# Nanobody replacements against a winged helix-turn-helix protein

The target was a winged helix-turn-helix domain-containing protein from Planctomycetota.

Target sequence, possibly a single domain: MTPNHRSNDPPTSAMAGRDMESSGLARMQRGRCLRAVIETPGLTAREIEDRTEVKAHKRLPELRQSGLVVNGPARVCRISGRRAMTWLPAKHATTSRGDCA

Starting nanobody, numbered sequentially along the chain: QVQLVESGGGLVRTGGSLRLSCAASGSSSGDLVFKWYRQAPGLQREWIATIFDNGVKLYASSVEGRFTGSRENEETVYLYLNNLEPEDTAVYYCEVVDIDTLTSYWGQGTQVTVSS

Predicted structure:
């Protein structure tokens, strides 16, 4: 009795972020986020979204995985009022384990 | 696909200077972040500089003040190595990160040898 092995495709394509990943949209958004972090280190993702009008919550982790940005100390976000991690340009060897200190 | 051509390495005496170059070619431009590394024999690869797509530069403390990066255009960067010392002897590598695809590409390295 194992009902989870049906071969039906999940109907998730309509909710996929394909518009954000295809063409040039994701590239433009990553570029704007990276520039914001470099120009003003120490913003939260929400503050970056407010400044850039792009979806920084998705783009910043992608840039972190590529070794371009790292997280800094958490603080109260000036836009949301909630604690959030900050974002900084990466200043470490790519072979080192993520050393945010 | 991005291809990297590194050049500019060589043999210099203590106190000398070199200019390394890293030129990227391929389907992407203007969205490239260039990073420089070096690896001396028996040591781990060390990050030394990053040149962002907007021209902002970061340096490791071991080279700050002596090495200077510059961006000639969207696809080519230089690293000026000044006041070289024997401890700077290493293979110098360029990595480029394409922001569009989040893919890294590496050069084969260029040898810098500093003699006393």
């Amino acid at each position: 009795m194992t009902p989870n092995h049906r071969s039906n495709d999940p109907p998730t394509s309509a909710m996929a972020g394909r518009d954000m990943e295809s063409s040039g949209l994701a590239r433009m958004q990553r570029g704007r986020c990276l520039r914001a972090v470099i120009e003003t280190p120490g913003l939260t993702a929400r503050e970056i979204e407010d400044r850039t009008e792009v979806k920084a919550h998705k783009r910043l982790p992608e840039l972190r995985q590529s070794g371009l940005v790292v997280n800094g100390p958490a603080r109260v976000c000036r836009i949301s009022g909630r604690r959030a991690m900050t974002w900084l340009p990466a200043k470490h060897a790519t072979t080192s384990r993520g050393d945010c200190a | 696909q991005v291809q990297l051509v590194e050049s500019g390495g060589g043999l210099v005496r203590t106190g000398g200077s070199l200019r390394l170059s890293c030129a990227a070619s391929g389907s992407s431009s203007g969205d490239l972040v260039f990073k420089w590394y070096r690896q001396a024999p028996g040591l781990q690869r060390e990050w030394i500089a990053t040149i962002f797509d907007n021209g902002v530069k970061l340096y490791a403390s071991s080279v700050e003040g002596r090495f200077t990066g510059s961006r000639e255009n969207e696809e080519t960067v230089y690293l000026y190595l000044n006041n070289l010392e024997p401890e700077d002897t290493a293979v110098y590598y360029c990595e480029v990160v394409d922001i569009d695809t989040l893919t890294s590409y590496w050069g084969q390295g260029t040898q810098v040898t500093v003699s006393s």

Every structure, gain, loss and neutral effect described here was estimated by computation, not measured.

## F52Y and V97I

The binder's Phe52, in CDR2, packed against the target's helical Leu34 and Ile38, and Val97, in CDR3, against its loop residue Leu68. The mutant was predicted to be about as able to bind as the parent sequence, which was kept. Tyr52 added contact with target Pro89 and hydrogen bonds to the Leu68 and Ala90 backbone, while Ile97 still met Leu68. The extra bonds brought no evident benefit.

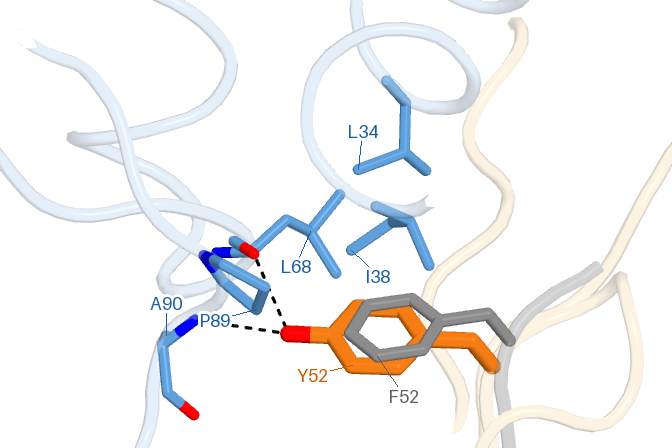
F52Y beside target Leu34, Ile38, Leu68, Pro89 and Ala90, with the old side chain gray, the new one orange and target residues blue. Each close-up shows one of several predicted models, with close polar atoms joined by dashes; the text goes by what most predictions agree on, which may be fewer bonds.

## D31N, L58V, D100L and L102F

Asp31 in CDR1 grazed target Arg27, and Leu58 in CDR2 lay against Pro89. In CDR3, Asp100 touched Arg27 and hydrogen-bonded through its backbone to Arg30, while Leu102 met Arg30 and Glu62. The mutant behaved in modelling as a severely compromised binder and was dropped. It had no reliable pose, but losing two negative charges near arginines may have contributed.

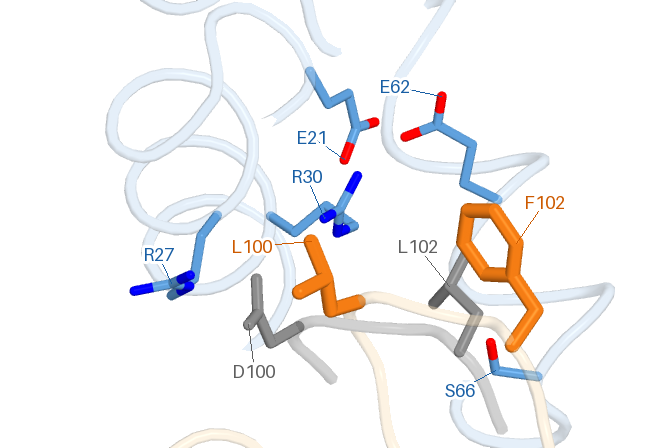
L102F and D100L near target Arg27, Arg30 and Glu62.

## L58A, V97L, T101I and L102V

Binder Leu58 rested on target Pro89, Val97 on Leu68, and Leu102 on Arg30 and Glu62; Thr101 in CDR3 only brushed Arg30. These replacements seemed to diminish predicted affinity sharply and were discarded. No dependable pose emerged. Shortening two contacting leucines could have left gaps, although neither change was isolated.

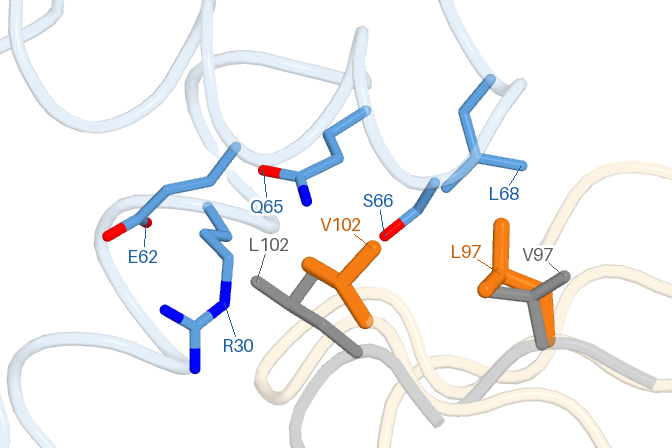
L102V and V97L, overlaid on the parent pose, near target Arg30, Glu62 and Leu68.

## D31N, F52Y, D53P and I99V

Binder Asp31 skimmed target Arg27, Phe52 covered Leu34 and Ile38, and Asp53 in CDR2 lay at the edge of Leu34 and Arg35. Ile99 in CDR3 contacted Leu34 and Arg30, with a backbone hydrogen bond to the latter. I read the prediction as a loss for binding, and the parent sequence stayed. The mutant's placement was uncertain, leaving the cause unexplained.

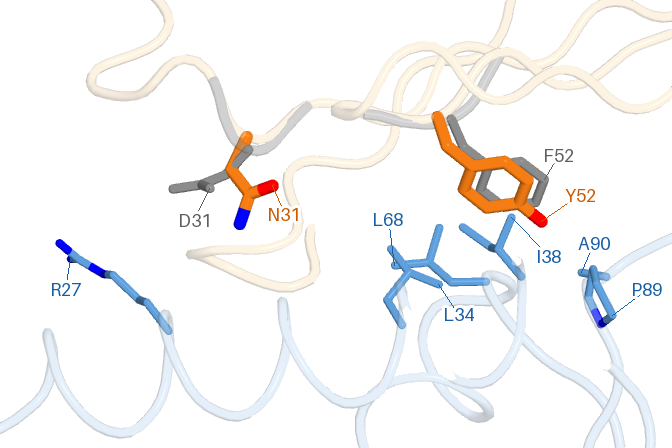
F52Y and D31N with target Arg27, Leu34, Ile38 and Pro89.

## D53Y and D100H

The binder's Asp53 made marginal contact with target Leu34 and Arg35, while Asp100 engaged Arg27 and Arg30. Compared with the parent sequence, the pair produced looser predicted binding and was rejected. Its pose was unresolved. Aromatic rings might have fitted this arginine-rich helix less well than small acidic side chains.

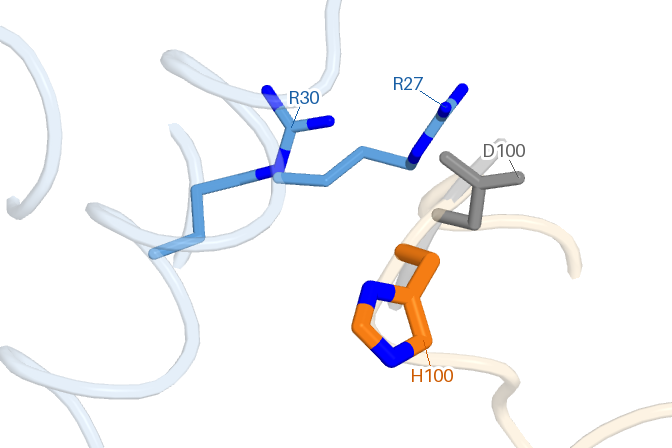
D100H beside target Arg27 and Arg30.

## D31N and F52Y

Binder Asp31 just reached target Arg27, and Phe52 sat on Leu34 and Ile38. This mutant was expected to bind about as well as the parent sequence and was not adopted. Asn31 remained peripheral, and Tyr52 again bonded to the Leu68 and Ala90 backbone. The earlier loss therefore seemed to involve adding D53P, I99V or both to this particular background.

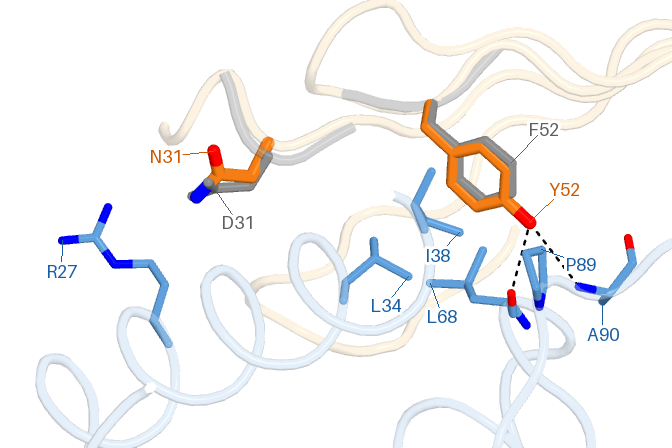
F52Y and D31N near target Arg27, Leu34, Leu68 and Ala90.

## Y59H and L102I

Tyr59 in the binder's CDR2 grazed target Lys91, and Leu102 lay against Arg30 and Glu62. The mutant behaved as a compromised binder in the calculations and was set aside. No trustworthy pose was found. Isoleucine branches closer to the backbone than leucine, which may have altered the fit, but Y59H could also have mattered.

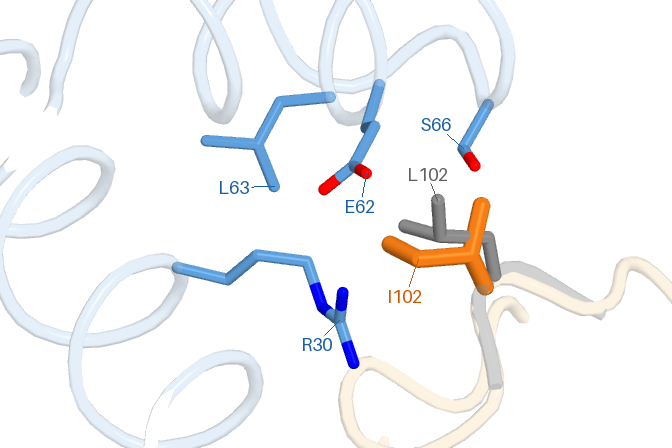
L102I beside target Arg30, Glu62 and Ser66.

## L58Y and L102I

Binder Leu58 contacted Pro89 in a target strand, and Leu102 the helical Arg30 and Glu62. The pair appeared to lower predicted affinity, so the parent sequence remained. The pose was again uncertain. A second loss involving Ile102 suggested that leucine's shape mattered, though the bulkier Tyr58 was another candidate.

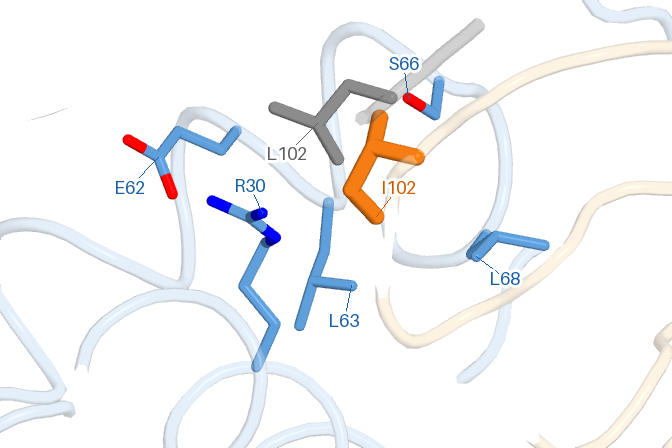
L102I among target Arg30, Glu62, Leu63 and Leu68.

## V56L and L102R

Val56 in CDR2 touched target Ile38, while binder Leu102 met Arg30 and Glu62. To my eye, the computed result was a loss for binding, and neither replacement was kept. No convincing pose resulted. Arginine could in principle have paired with Glu62, but it would also have brought positive charge close to Arg30.

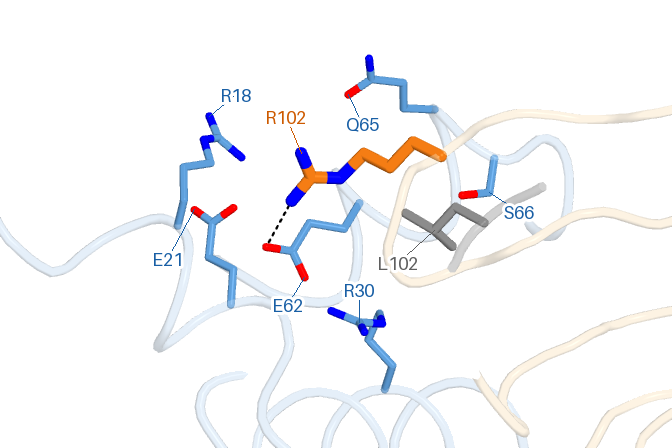
L102R near target Arg30, Glu62 and Ser66.

## D31Y and D100N

Binder Asp31 brushed target Arg27, and Asp100 contacted Arg27 and Arg30. The pair produced roughly equivalent predicted binding, leaving the parent sequence in place. Tyr31 settled against Arg27 and Asn100 preserved the aspartate's contacts, but binder Ile99 lost touch with Leu34. Asparagine resembles aspartate in shape, so size and polarity may have mattered more than charge at position 100.

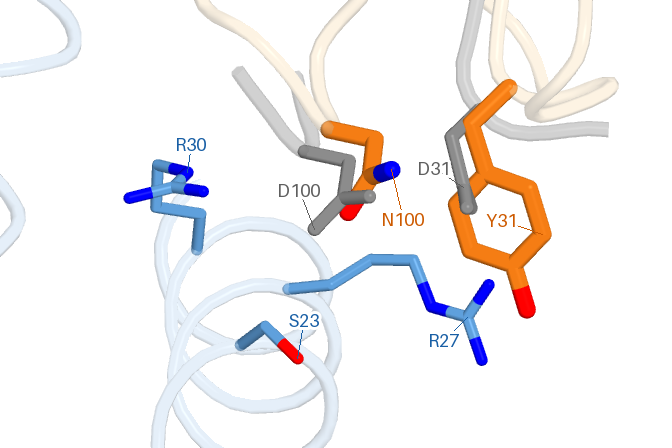
D100N and D31Y beside target Arg27 and Arg30.

## D100Y and L102F

The binder's Asp100 and Leu102 both met target Arg30, and also touched Arg27 and Glu62, respectively. The mutant was predicted to be less able to bind and was discarded. It could not be placed reliably. Two aromatic rings may have crowded this stretch of CDR3 against the target's helices.

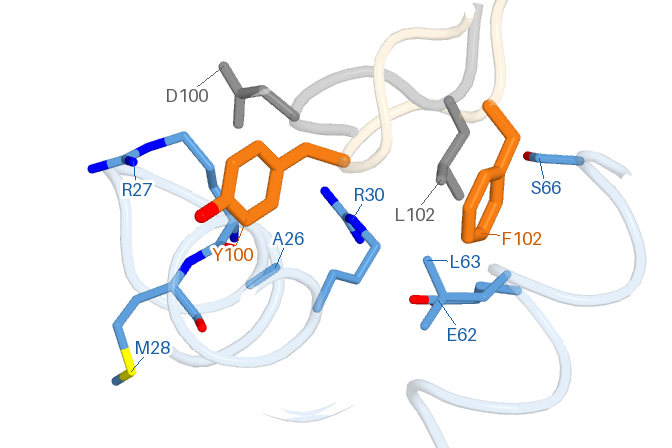
L102F and D100Y, overlaid on the parent pose, near target Arg27, Arg30 and Glu62.

## F52Y

Binder Phe52 lay across target Leu34 and Ile38. The single mutant behaved in modelling much like the parent sequence, which was retained. Tyr52 kept both contacts, reached Pro89 and hydrogen-bonded to the Leu68 and Ala90 backbone. Burying a hydroxyl means stripping away its water, a cost that may have offset the new bonds.

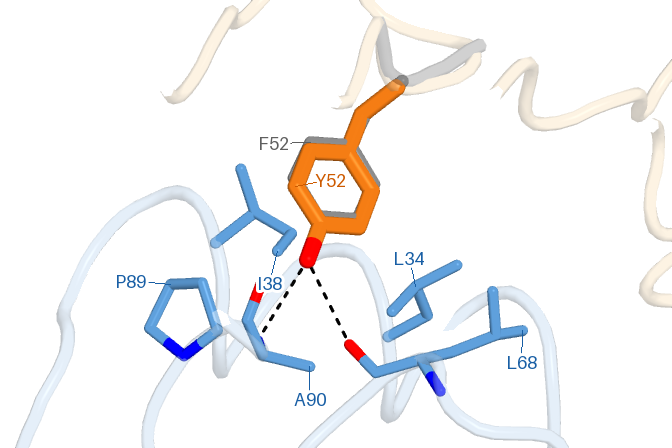
F52Y, with the old binder overlaid on the new pose, near target Leu34, Ile38, Leu68 and Ala90.

## F52Y, V56L, I99V and T103K

Binder Phe52 touched target Leu34 and Ile38, Val56 touched Ile38, and Ile99 engaged Arg30 and Leu34. Thr103 in CDR3 had no consistent target contact. Together the replacements seemed to enhance predicted affinity, and this mutant became the parent sequence.

Tyr52 made its backbone bonds to Leu68 and Ala90, and both it and Leu56 reached Pro89. Val99 kept Leu34 but lost Arg30, while Lys103 found no steady partner. Fuller coverage of the hydrophobic Ile38 and Pro89 was a plausible cause. However, F52Y alone had been neutral, and V56L and I99V had each appeared in losing mutants, so no single replacement could take the credit.

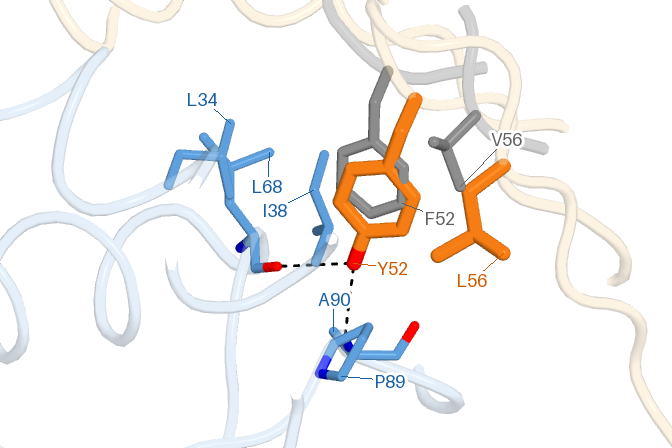
F52Y and V56L beside target Leu34, Ile38 and Pro89.

## V33G and L56F

Val33 in CDR1 rested on target Leu68, and binder Leu56 spanned Ile38 and Pro89. I took the prediction as a heavy loss for binding, and the parent sequence stood. No credible pose remained. Glycine removed a hydrophobic side chain and could have loosened the loop, while phenylalanine may have been too bulky.

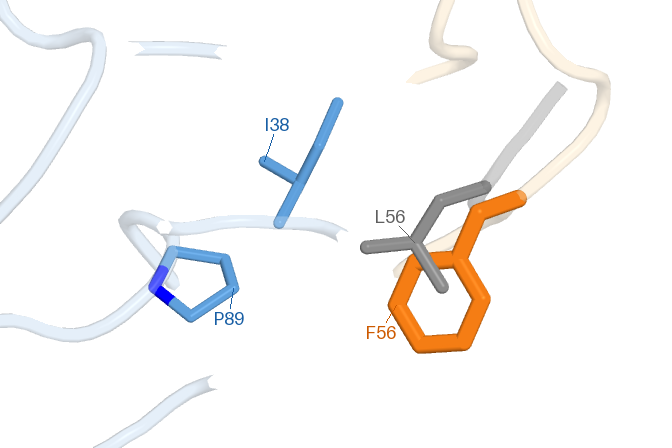
L56F, overlaid on the parent pose, beside target Ile38 and Pro89.

## D53P and T101S

In the current parent sequence, Asp53 skimmed target Leu34 and Ile38, and Thr101 skimmed Arg27 and Arg30. The pair produced tighter predicted binding and was carried forward. Pro53 packed against Leu34, Ser101 only grazed Arg30, and binder Val99 regained the backbone hydrogen bond to Arg30. Proline's nonpolar ring may have suited Leu34, but D53P had also featured in a losing mutant, so any benefit probably depended on the surrounding sequence.

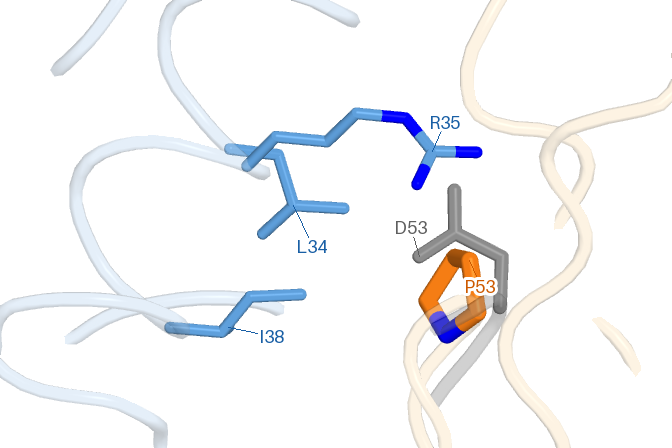
D53P near target Leu34, Arg35 and Ile38.

## D31N and L56N

Binder Asp31 now formed a salt bridge with target Arg35, while Leu56 covered Ile38 and Pro89. The mutant was predicted to be far less able to bind and was rejected. Its pose was unresolved. D31N had been tolerated before the salt bridge existed, but here it removed the required charge, and Asn56 put a polar amide where hydrophobic packing had been. Either could explain the loss.

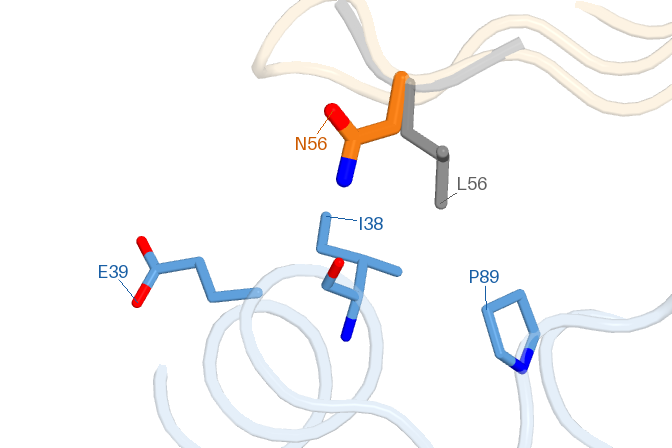
L56N, overlaid on the parent pose, near target Ile38, Glu39 and Pro89.

## S104K

Ser104 in the binder's CDR3 had no lasting contact with the target. The mutant behaved as an improved binder in the predictions, and the replacement was kept. Lys104 packed against the target's helical Ser66. No salt bridge appeared, so the longer side chain probably helped by extending the contact surface.

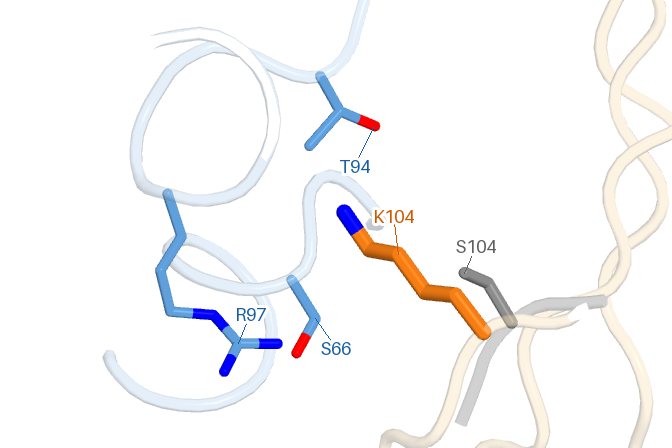
S104K near target Ser66, Thr94 and Arg97.

## The resulting design

The best design carried F52Y, D53P, V56L, I99V, T101S, T103K and S104K. It was predicted to bind far better than the starting nanobody, with a confidently modelled interface.

Final sequence: QVQLVESGGGLVRTGGSLRLSCAASGSSSGDLVFKWYRQAPGLQREWIATIYPNGLKLYASSVEGRFTGSRENEETVYLYLNNLEPEDTAVYYCEVVDVDSLKKYWGQGTQVTVSS

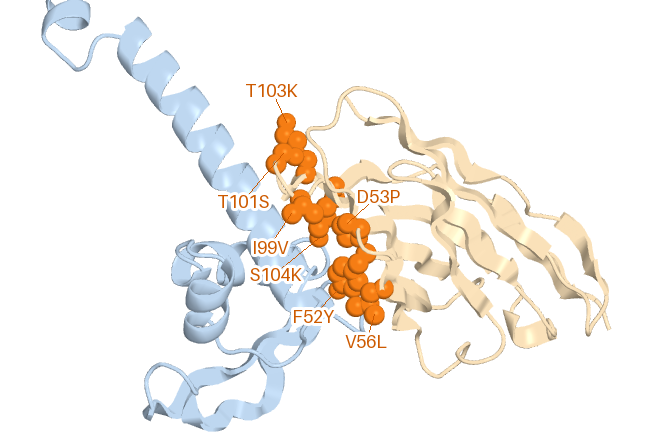
The final complex, with the target pale blue, the binder pale orange and side chains differing from the start as orange spheres.

## What this target wants from a binder

The predictions favored hydrophobic coverage of target Leu34, Ile38 and Pro89, supplied by binder Tyr52, Pro53, Leu56, Leu58 and Val99. Tyr52 also bonded to the target backbone, though without a gain on its own. Small aliphatic residues, binder Val33 and Val97, covered target Leu68.

Along the target's arginine-rich helix, the models favored an acidic binder residue at 31 for Arg35, a compact polar one at 100 beside Arg27, and backbone bonds from positions 99 and 100 to Arg30. Binder Leu102 met Arg30 and Glu62, and the long Lys104 reached Ser66. Elsewhere, binder Lys35 bonded to the target's Gly67 backbone, framework Trp47 lay against Lys91 and His92, and framework Glu64 formed a salt bridge with Lys91.

The predictions argued against replacing binder Leu58 or Leu102, putting leucine or an aromatic ring at 100, glycine at 33, or phenylalanine or asparagine at 56. Each of these was tested only alongside other replacements, so the warnings remain inferences.